Researcher: The target is a bacterial metal-sulfur cluster assembly factor, or possibly one domain of it: MSREMQLTPKVLRESVEAALARVVDPCSIATGVPISLPEMGLVERIEIDEGAVAVTLRLTSPICLQVGNIVSAVEERIGSIEGVTSARCEVNPAGEWLPTMMSTTAREELRRRRNERNLAVAPAAGIAR

The starting minibinder is: GLSEKEIERILLLERKYVEKRYNLTFISERKESDELYTMKFKDKNGNIYYADIAFIKNSPKKPGSGTPSMIDYDDDN

The predicted pose of the binder on its target:
């Protein structure tokens, strides 16, 4: 009996999106708020042609030193999906990121963590009053 | 990892990028940890914005990997 788990275009796209949601922006880890590529607004385009998957990213800054690692992580996860025959990831150098492209939840969590850091510093600085 | 001078140079480049890209004026910078710096900016109306600049050690699989930089704006006013 064959399985109903055939790789339709919709199922494949959902699998690609799920895989991207598991790739964390390495910079976000340093903030104490791990944020995935989609939640950071870094995924510009996903193109799927049969088993060929191409992902286009944008970055928050052109000075990013992690591009190679991010690209490799995306290609490895996408390439591991059943039915994917090729996985390519690249950055659009003309891509324009804006903070409003982050999910509302991600923005709120970053703001909360920043406020926590500010409170920890402010009490120490306030002692000199 | 990156040296302190390399970090200072990247921070200056990021500051200038943010100022030009978003038409903001730099106010101050604070080292939050060995991997995180926060920069504070204002616009012409005095609204406050922050950018987080992260430096993370990387996978040993790829040569030449460096410390990532991330800009996150938050209107804290």
């Amino acid at each position: 009996m064959s399985r109903e788990m055939q790789l339709t275009p919709k199922v494949l796209r959902e699998s690609v999106e799920a895989a991207l949601a598991r790739v964390v922006d390495p910079c976000s880890i340093a903030t104490g708020v791990p944020i995935s590529l989609p939640e950071m607004g870094l995924v510009e385009r996903i193109e799927i042609d049969e088993g060929a998957v191409a992902v286009t990213l944008r970055l928050t800054s052109p000075i990013c030193l992690q591009v190679g690692n991010i690209v490799s992580a995306v290609e490895e996860r996408i390439g591991s999906i059943e039915g994917v025959t090729s996985a390519r990831c690249e950055v659009n150098p003309a891509g324009e990121w804006l903070p409003t492209m982050m999910s509302t939840t991600a923005r709120e969590e970053l703001r909360r963590r920043r406020n926590e850091r500010n409170l920890a510093v402010a009490p120490a600085a306030g002692i000199a009053r | 990892g990156l040296s302190e001078k390399e970090i200072e140079r990247i921070l200056l480049l990021e500051r200038k990028y943010v100022e030009k890209r978003y038409n903001l004026t730099f106010i101050s910078e604070r080292k939050e940890s060995d991997e995180l710096y926060t920069m504070k900016f204002k616009d012409k109306n005095g609204n406050i914005y922050y950018a987080d600049i992260a430096f993370i050690k990387n996978s040993p699989k790829k040569p030449g990997s460096g410390t990532p930089s991330m800009i996150d704006y938050d209107d804290d006013n």

Where do they meet?

Modeller: The binder's first helix lies against the target's Ser61, Pro62, Ile63 and Trp97. Its strands cover the target's Pro26, Cys27 and Thr31, and its acidic side chains face the target's Arg111, Arg114 and Arg117. Every structure and binding effect here is computed, and none is measured. Replacements are always in the binder, and the residues they touch are the target's.

Researcher: Take L2I/R21E/E32N. Leu2 has no lasting contact, Arg21 hydrogen-bonds to the target's Trp97 backbone, and Glu32 forms a salt bridge with its Arg117. Is predicted binding tighter or looser?

Modeller: Much looser, with no reliable pose. Reversing one charge and removing another may undo both polar links. The starting design remains the current lead.

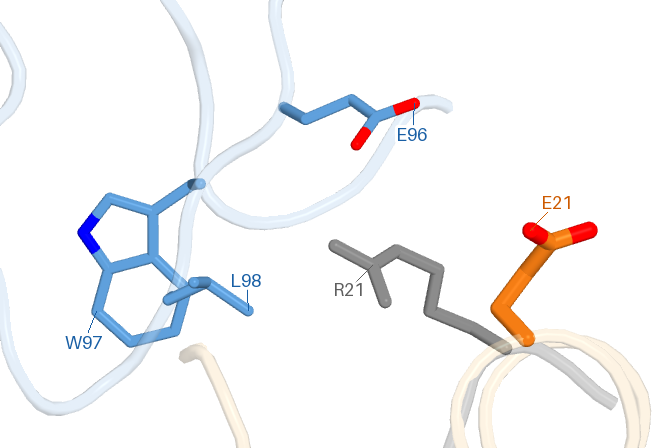
R21E, overlaid on the earlier pose near the target's Glu96 and Trp97, with the old side chain gray, the new one orange and target residues blue. Throughout, dashed lines are the polar contacts of just the one model drawn; only those that persist from model to model count as bonds in the text.

Researcher: In the binder, Leu13 grazes Ile63 and Glu35 grazes Ala30, while Arg30 hydrogen-bonds to Asn118 despite the like charge of Arg117 nearby. Does L13A/R30M/E35R make a weaker binder in the predictions?

Modeller: Yes, far weaker, and no trustworthy complex emerges. Methionine cannot replace that hydrogen bond, which may matter more than relieving the repulsion, though the other replacements could be responsible.

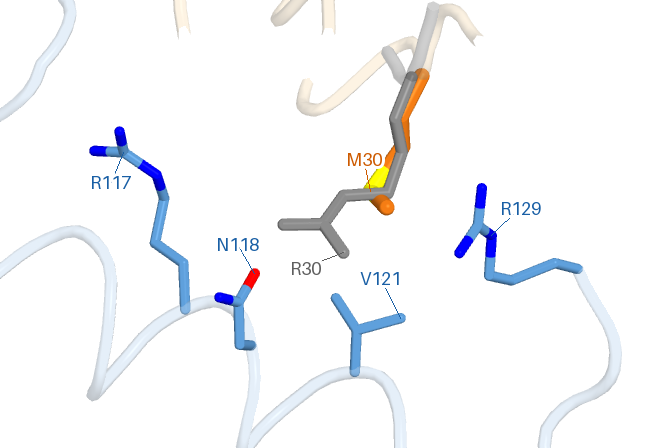
R30M beside the target's Arg117, Asn118 and Val121.

Researcher: The binder's Tyr17 rests on Ser61 and Pro62, its Ser69 backbone bonds to Thr60, and its Ile71 brushes Trp97. Would Y17W/S69D/I71N likely compromise the modelled hold?

Modeller: Yes, severely. The binder finds no convincing placement. Tryptophan may fit the Tyr17 site poorly, and the polar newcomers could be costly to bury.

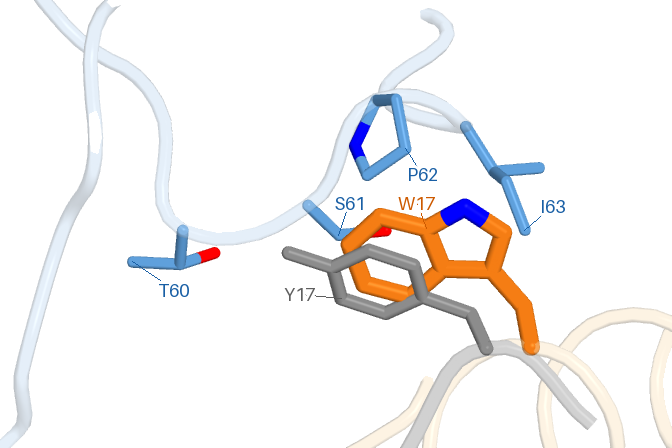
Y17W, overlaid on the earlier pose by the target's Ser61 and Pro62.

Researcher: E14W/Y17P/K62E changes that tyrosine too. The binder's Glu14 hydrogen-bonds to Ser61 and leans on Ile63, while its Lys62 has no regular partner. Can this design out-bind the current lead in the predictions?

Modeller: No, it falls far short, without a dependable pose. Proline lacks the backbone hydrogen a helix needs, so it plausibly distorts this one.

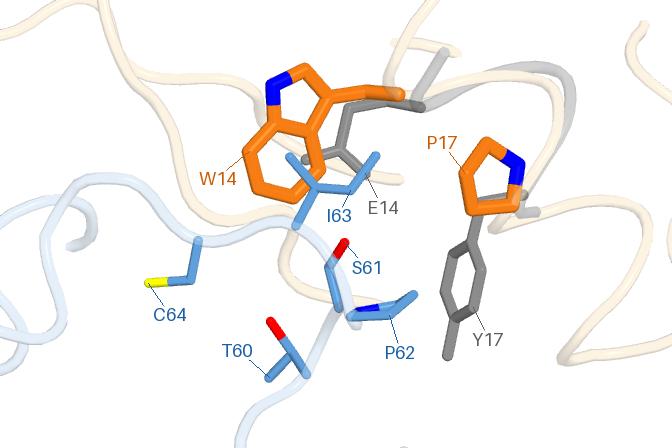
E14W and Y17P facing the target's Ser61, Pro62 and Ile63.

Researcher: The binder's Asn58 makes no stable contact, and its Asp74 pairs with Arg111 and Arg114. True or false: with N58Y/D74E, it is no longer predicted to bind as well as the current lead.

Modeller: True, it binds less well in the model. The pose shifts, Tyr58 only skims the target's Asn69, Glu74 has no steady partner, and the binder's Asp72 loses its bridge to Arg114. Keeping the charge may not suffice when its reach changes.

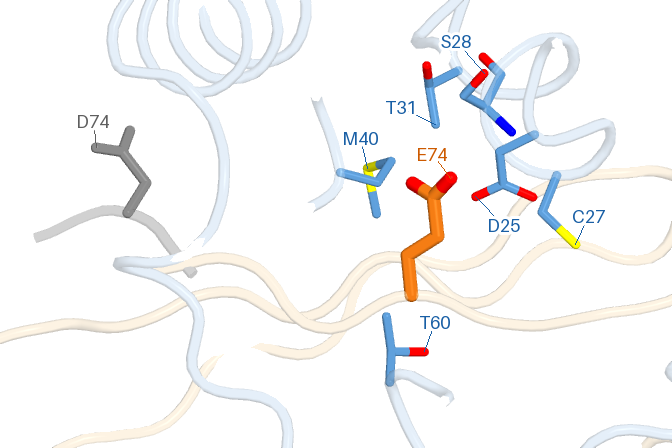
D74E, with the old binder overlaid on the new pose and the target's Asp25, Cys27 and Thr31 drawn.

Researcher: R21M/L36Q changes the arginine bonded to the target's Trp97 and a leucine resting on its Thr31. Is this design expected to bind less or more avidly?

Modeller: Far less avidly, with no credible pose. Both designs that replace the binder's Arg21 fare badly, suggesting that its polar tip matters, although neither changes it alone.

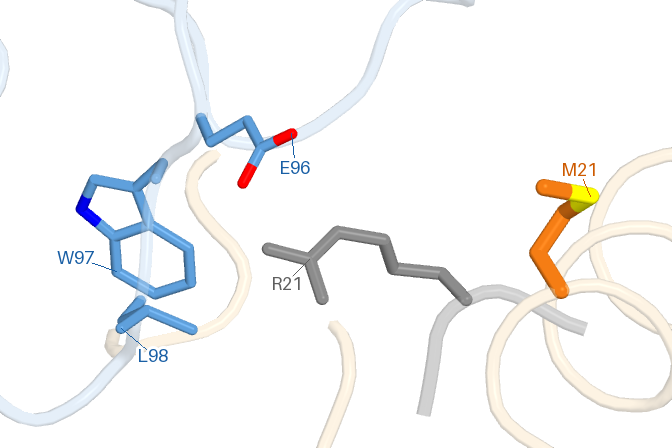
R21M, overlaid on the earlier pose near the target's Glu96 and Trp97.

Researcher: The binder's Leu13 grazes Ile63, Glu14 holds Ser61 and Ile63, and Tyr73 lies against Pro99. Tighter or looser predicted binding after L13E/E14H/Y73F?

Modeller: Neither, really, so the current lead stays. Glu13 still grazes Ile63, His14 keeps only the packing, and Phe73 still covers Pro99. A new hydrogen bond from the binder's Ser65 to Gln66 may offset the one lost to Ser61.

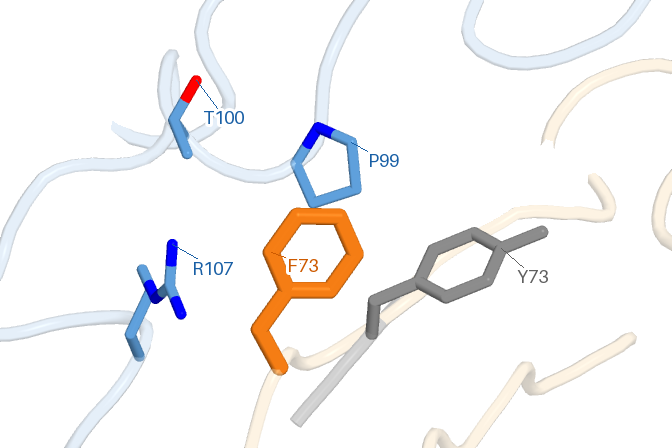
Y73F near the target's Pro99 and Arg107, with the old binder overlaid on the new pose.

Researcher: The binder's Lys62 has no settled contact, and its Pro68 sits against Cys27 and Gln66. Does K62F/P68L weaken computed binding?

Modeller: No, it strengthens it, and this becomes the current lead. Phe62 lies against the target's Asn69, and Leu68 against its Cys27 and Thr60. Both probably bury more nonpolar surface, and leucine may suit a strand better than proline.

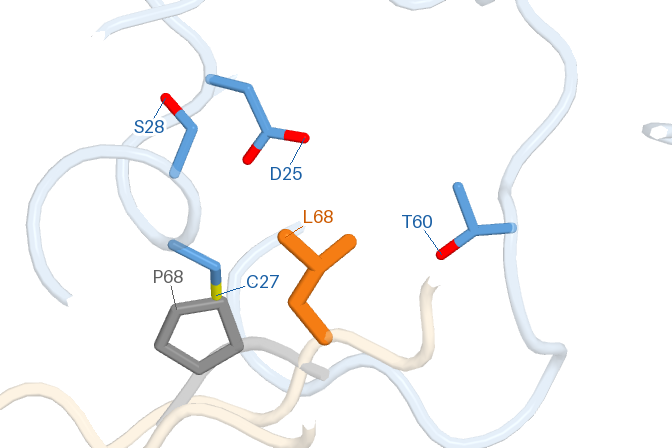
P68L by the target's Cys27 and Thr60, with the old binder overlaid on the new pose.

Researcher: The binder's Ile10 brushes Ile63 and Leu65, Tyr17 covers Ser61 and Pro62, and Tyr50 lies along Arg114. Would I10L/Y17L/Y50R likely compromise the predicted hold?

Modeller: Yes, badly. Leu10 only brushes Ile63, Leu17 moves to Pro62 and Ile63, and the binder's Arg21 loses its links to Glu96 and Trp97. Arg50 still lies along the target's Arg114, where a positive charge is probably unwelcome.

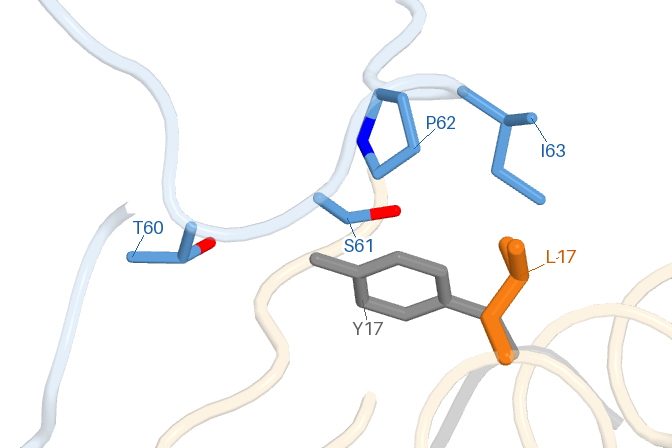
Y17L against the target's Ser61, Pro62 and Ile63.

Researcher: The binder's Pro60 has no persistent contact, and its Ser69 backbone bonds to Thr60. Can P60K/S69I out-bind the current lead in the model?

Modeller: No, it ties and is not kept. Lys60 finds no partner, while Ile69 nestles among the target's Cys27, Ser28, Thr31 and Met40. The binder's Met70 leaves Met40 and its Asp52 leaves Thr31, so gains and losses may cancel.

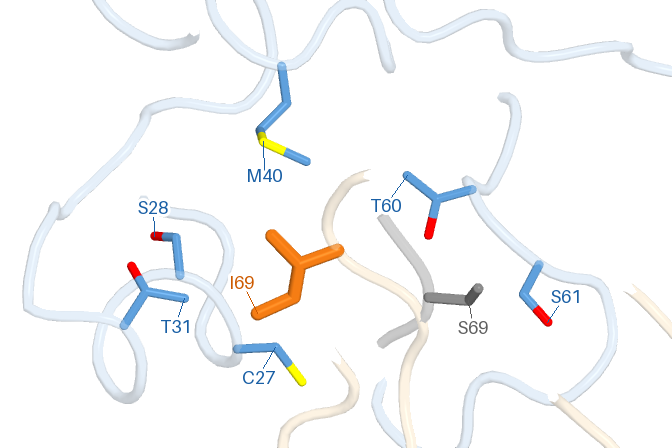
S69I among the target's Cys27, Ser28, Thr31 and Met40.

Researcher: The binder's Leu36 touches Thr31, Phe62 touches Asn69, and Leu68 touches Cys27 and Thr60. True or false: L36G/F62H/L68G is predicted to bind less well than the current lead.

Modeller: True, much less well. Gly36 loses contact, and His62 and Gly68 barely reach the target. Glycine removes packing surface and may loosen the strands, which new salt bridges elsewhere apparently cannot offset.

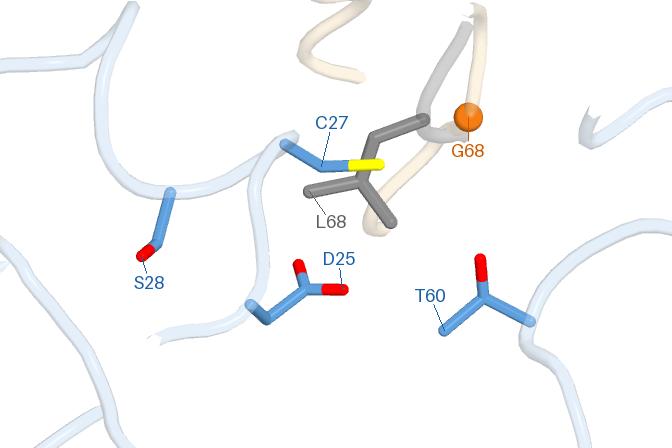
L68G near the target's Cys27 and Thr60.

Researcher: The binder's Ile10 skims Ile63 and Leu65, Leu36 meets Thr31, and Asp72 bridges Arg111 and Arg114. Should we expect I10Y/L36I/D72P to bind less or more avidly?

Modeller: Less avidly. Tyr10 packs more fully, Ile36 adds the target's Ala30, and Pro72 meets its Pro99. But the Asp72 bridges vanish, and the binder's Ser69 and Met70 lose contacts, suggesting that proline unsettles this strand.

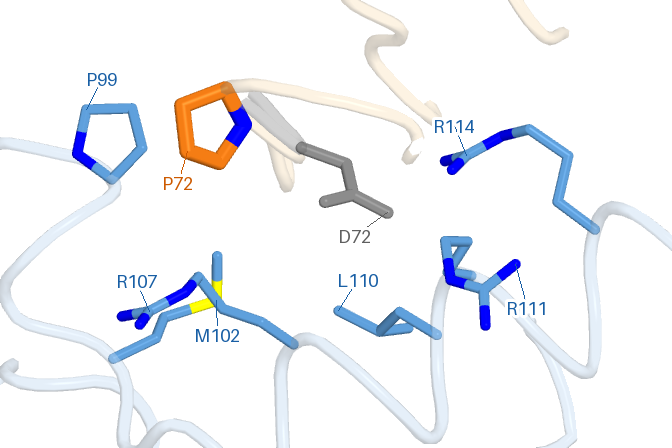
D72P near the target's Pro99, Arg111 and Arg114.

Researcher: The binder's Thr67 lightly touches Cys27 and the Ile63 to Leu65 loop, and Ser69 bonds to Thr60. Its Tyr73 covers Pro99 and bonds through backbone to Arg107 and Arg111. Tighter or looser in the model after T67E/S69I/Y73E?

Modeller: Tighter, making this the current lead. Glu67 packs against the target's Cys27 despite nearby Asp25, Ile69 fills the patch around Met40, and Glu73 grazes Arg111. The binder's Met70 picks up Pro99 and Arg107. S69I only tied alongside P60K, so the gain may depend on the combination.

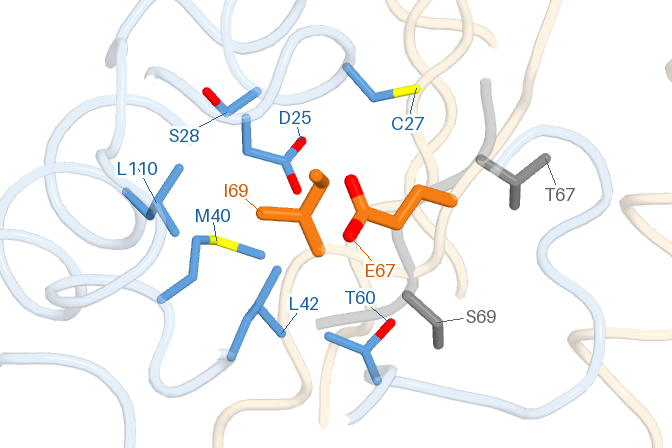
S69I and T67E near the target's Asp25, Cys27 and Met40, with the old binder overlaid on the new pose.

Researcher: The binder's Gly64 has no fixed partner, and its Ile69 now sits among Cys27, Ser28, Thr31 and Met40. Does G64L/I69Y give a weaker predicted binder?

Modeller: Yes, much weaker. Leu64 gains packing on the target's Ile63 and Leu65, plus a backbone bond, but the pose shifts and Tyr69 ends up at its Met102 and Leu110. The ring may be too large for the isoleucine's niche.

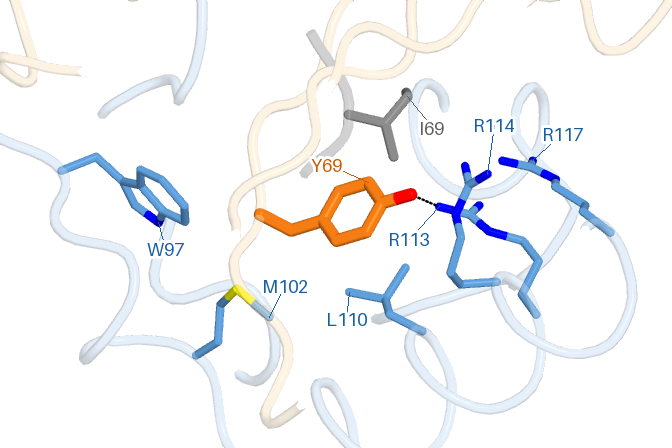
I69Y near the target's Met102 and Leu110, with the old binder overlaid on the new pose.

Researcher: The binder's Glu32 pairs with Arg117, Ala54 touches Cys27, and Phe62 rests on Asn69. Would E32W/A54L/F62S likely compromise the computed hold?

Modeller: Yes, greatly. Trp32 spreads over the target's Arg117, Asn118 and Val121 without a salt bridge, and Ser62 loses contact. Leu54 reaches Cys27, Ala30 and Thr31, possibly crowding the binder's Ile69, which comes off Cys27.

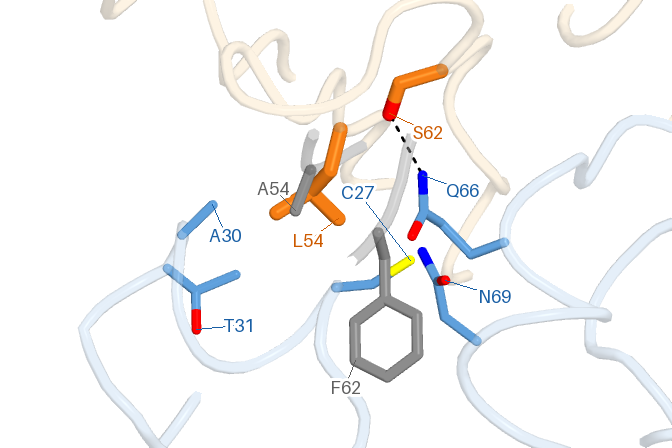
A54L and F62S with the target's Cys27, Thr31 and Asn69.

Researcher: Y17M/E32Q replaces the tyrosine on the target's Ser61 and Pro62 and the glutamate paired with its Arg117. Can it beat the current lead's predicted binding?

Modeller: No, it falls far short. Met17 keeps only Ser61, and Gln32 touches Arg117 without the charge pairing. Similar bulk seems insufficient to replace a ring or a charge, though their effects cannot be separated.

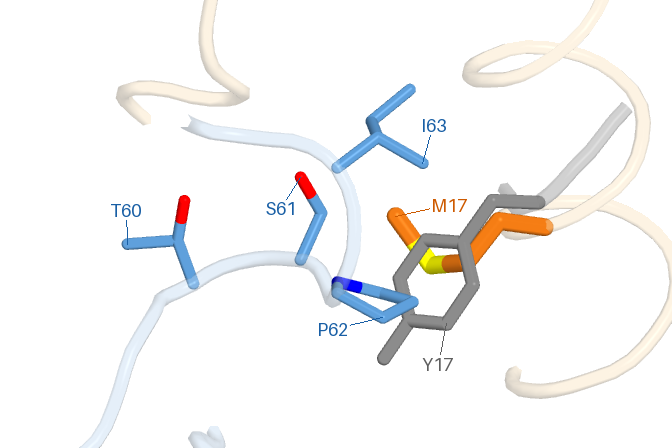
Y17M beside the target's Ser61 and Pro62.

Researcher: The binder's Leu36 meets Thr31, Tyr50 meets Arg114, and Ser65 meets Gln66. True or false: with L36M/Y50F/S65G, predicted binding no longer matches the current lead's.

Modeller: It actually exceeds it, so this becomes the current lead. Met36 and Phe50 keep the same partners, while Gly65 only skims the target. Nearby, the binder's Gly64 gains a backbone bond to Asn69 and its Glu67 packs against Gln66. Extra flexibility may let this stretch settle closer.

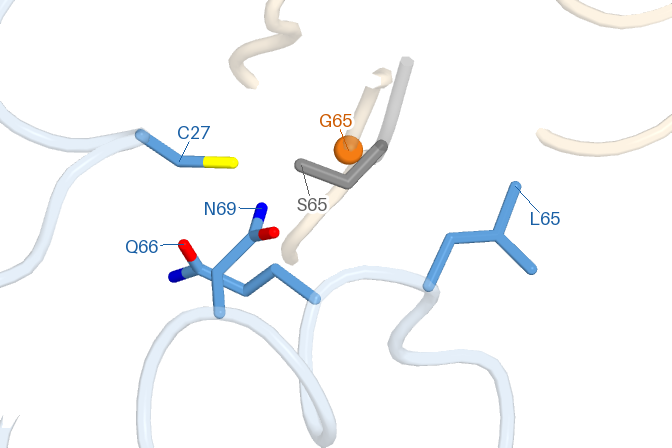
S65G near the target's Leu65, Gln66 and Asn69.

Researcher: The binder's Leu13 rests on Ile63. Its Glu67 lies near Asp25, touches Cys27 and Cys64, and hydrogen-bonds to Gln66. Does L13T/E67W bind less or more avidly in the predictions?

Modeller: Far less avidly, with no reliable pose. Tryptophan may be too bulky for the glutamate's place, and threonine suits a helix less well than leucine.

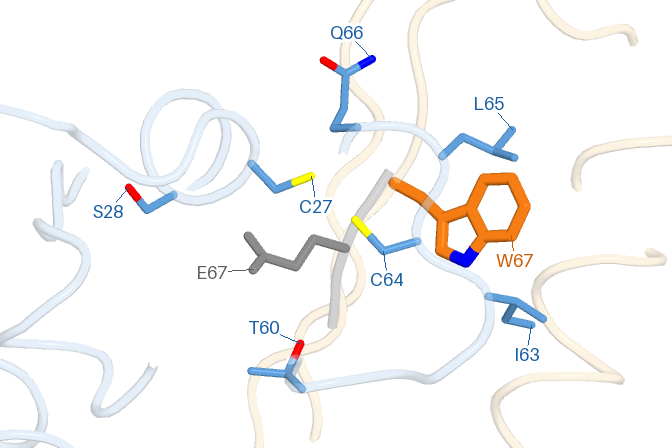
E67W near the target's Cys27, Cys64 and Gln66.

Researcher: Which design comes out best?

Modeller: The one combining K62F/P68L, T67E/S69I/Y73E and L36M/Y50F/S65G. Its modelled interface is confident, and it is predicted to bind far better than the start: GLSEKEIERILLLERKYVEKRYNLTFISERKESDEMYTMKFKDKNGNIYFADIAFIKNSPKFPGGGELIMIDEDDDN

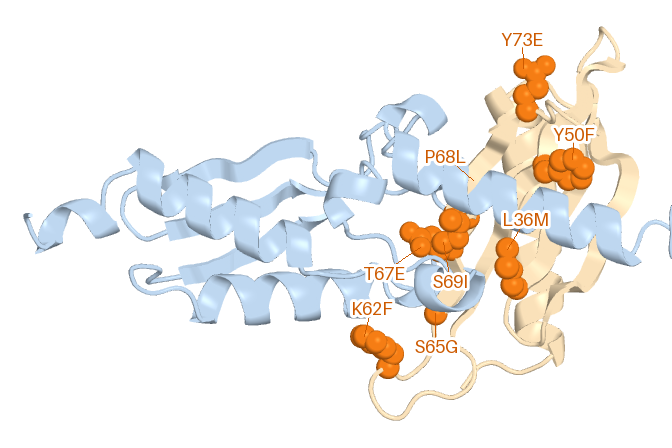
The final complex, with the target pale blue, the binder pale orange and side chains that differ from the start as orange spheres.

Researcher: What does this target want from a binder?

Modeller: Replacements always come in groups, so single positions are judged by inference. The predictions favor nonpolar packing around the target's Cys27, Met40 and Thr60, from the binder's small Ala54 and medium-sized Ile56, Leu68 and Ile69, with Met36 on Thr31 and Met70 reaching toward Pro99. They favor rings at binder positions 17, 50 and 62, against the target's Pro62, Arg114 and Asn69 respectively, and a flexible Gly65 near the Gln66-bonding Glu67.

For polar contacts, they favor the binder's acidic Glu32, Asp52 and Asp72 facing the target's arginines, its Arg21 paired with Glu96, and its Arg30 bonded to Asn118. They disfavor removing those charges, replacing Tyr17, introducing proline at binder position 17 or 72, stripping 36 and 68 to glycine, and adding bulk at 54, 67 or 69 beyond what the best design carries.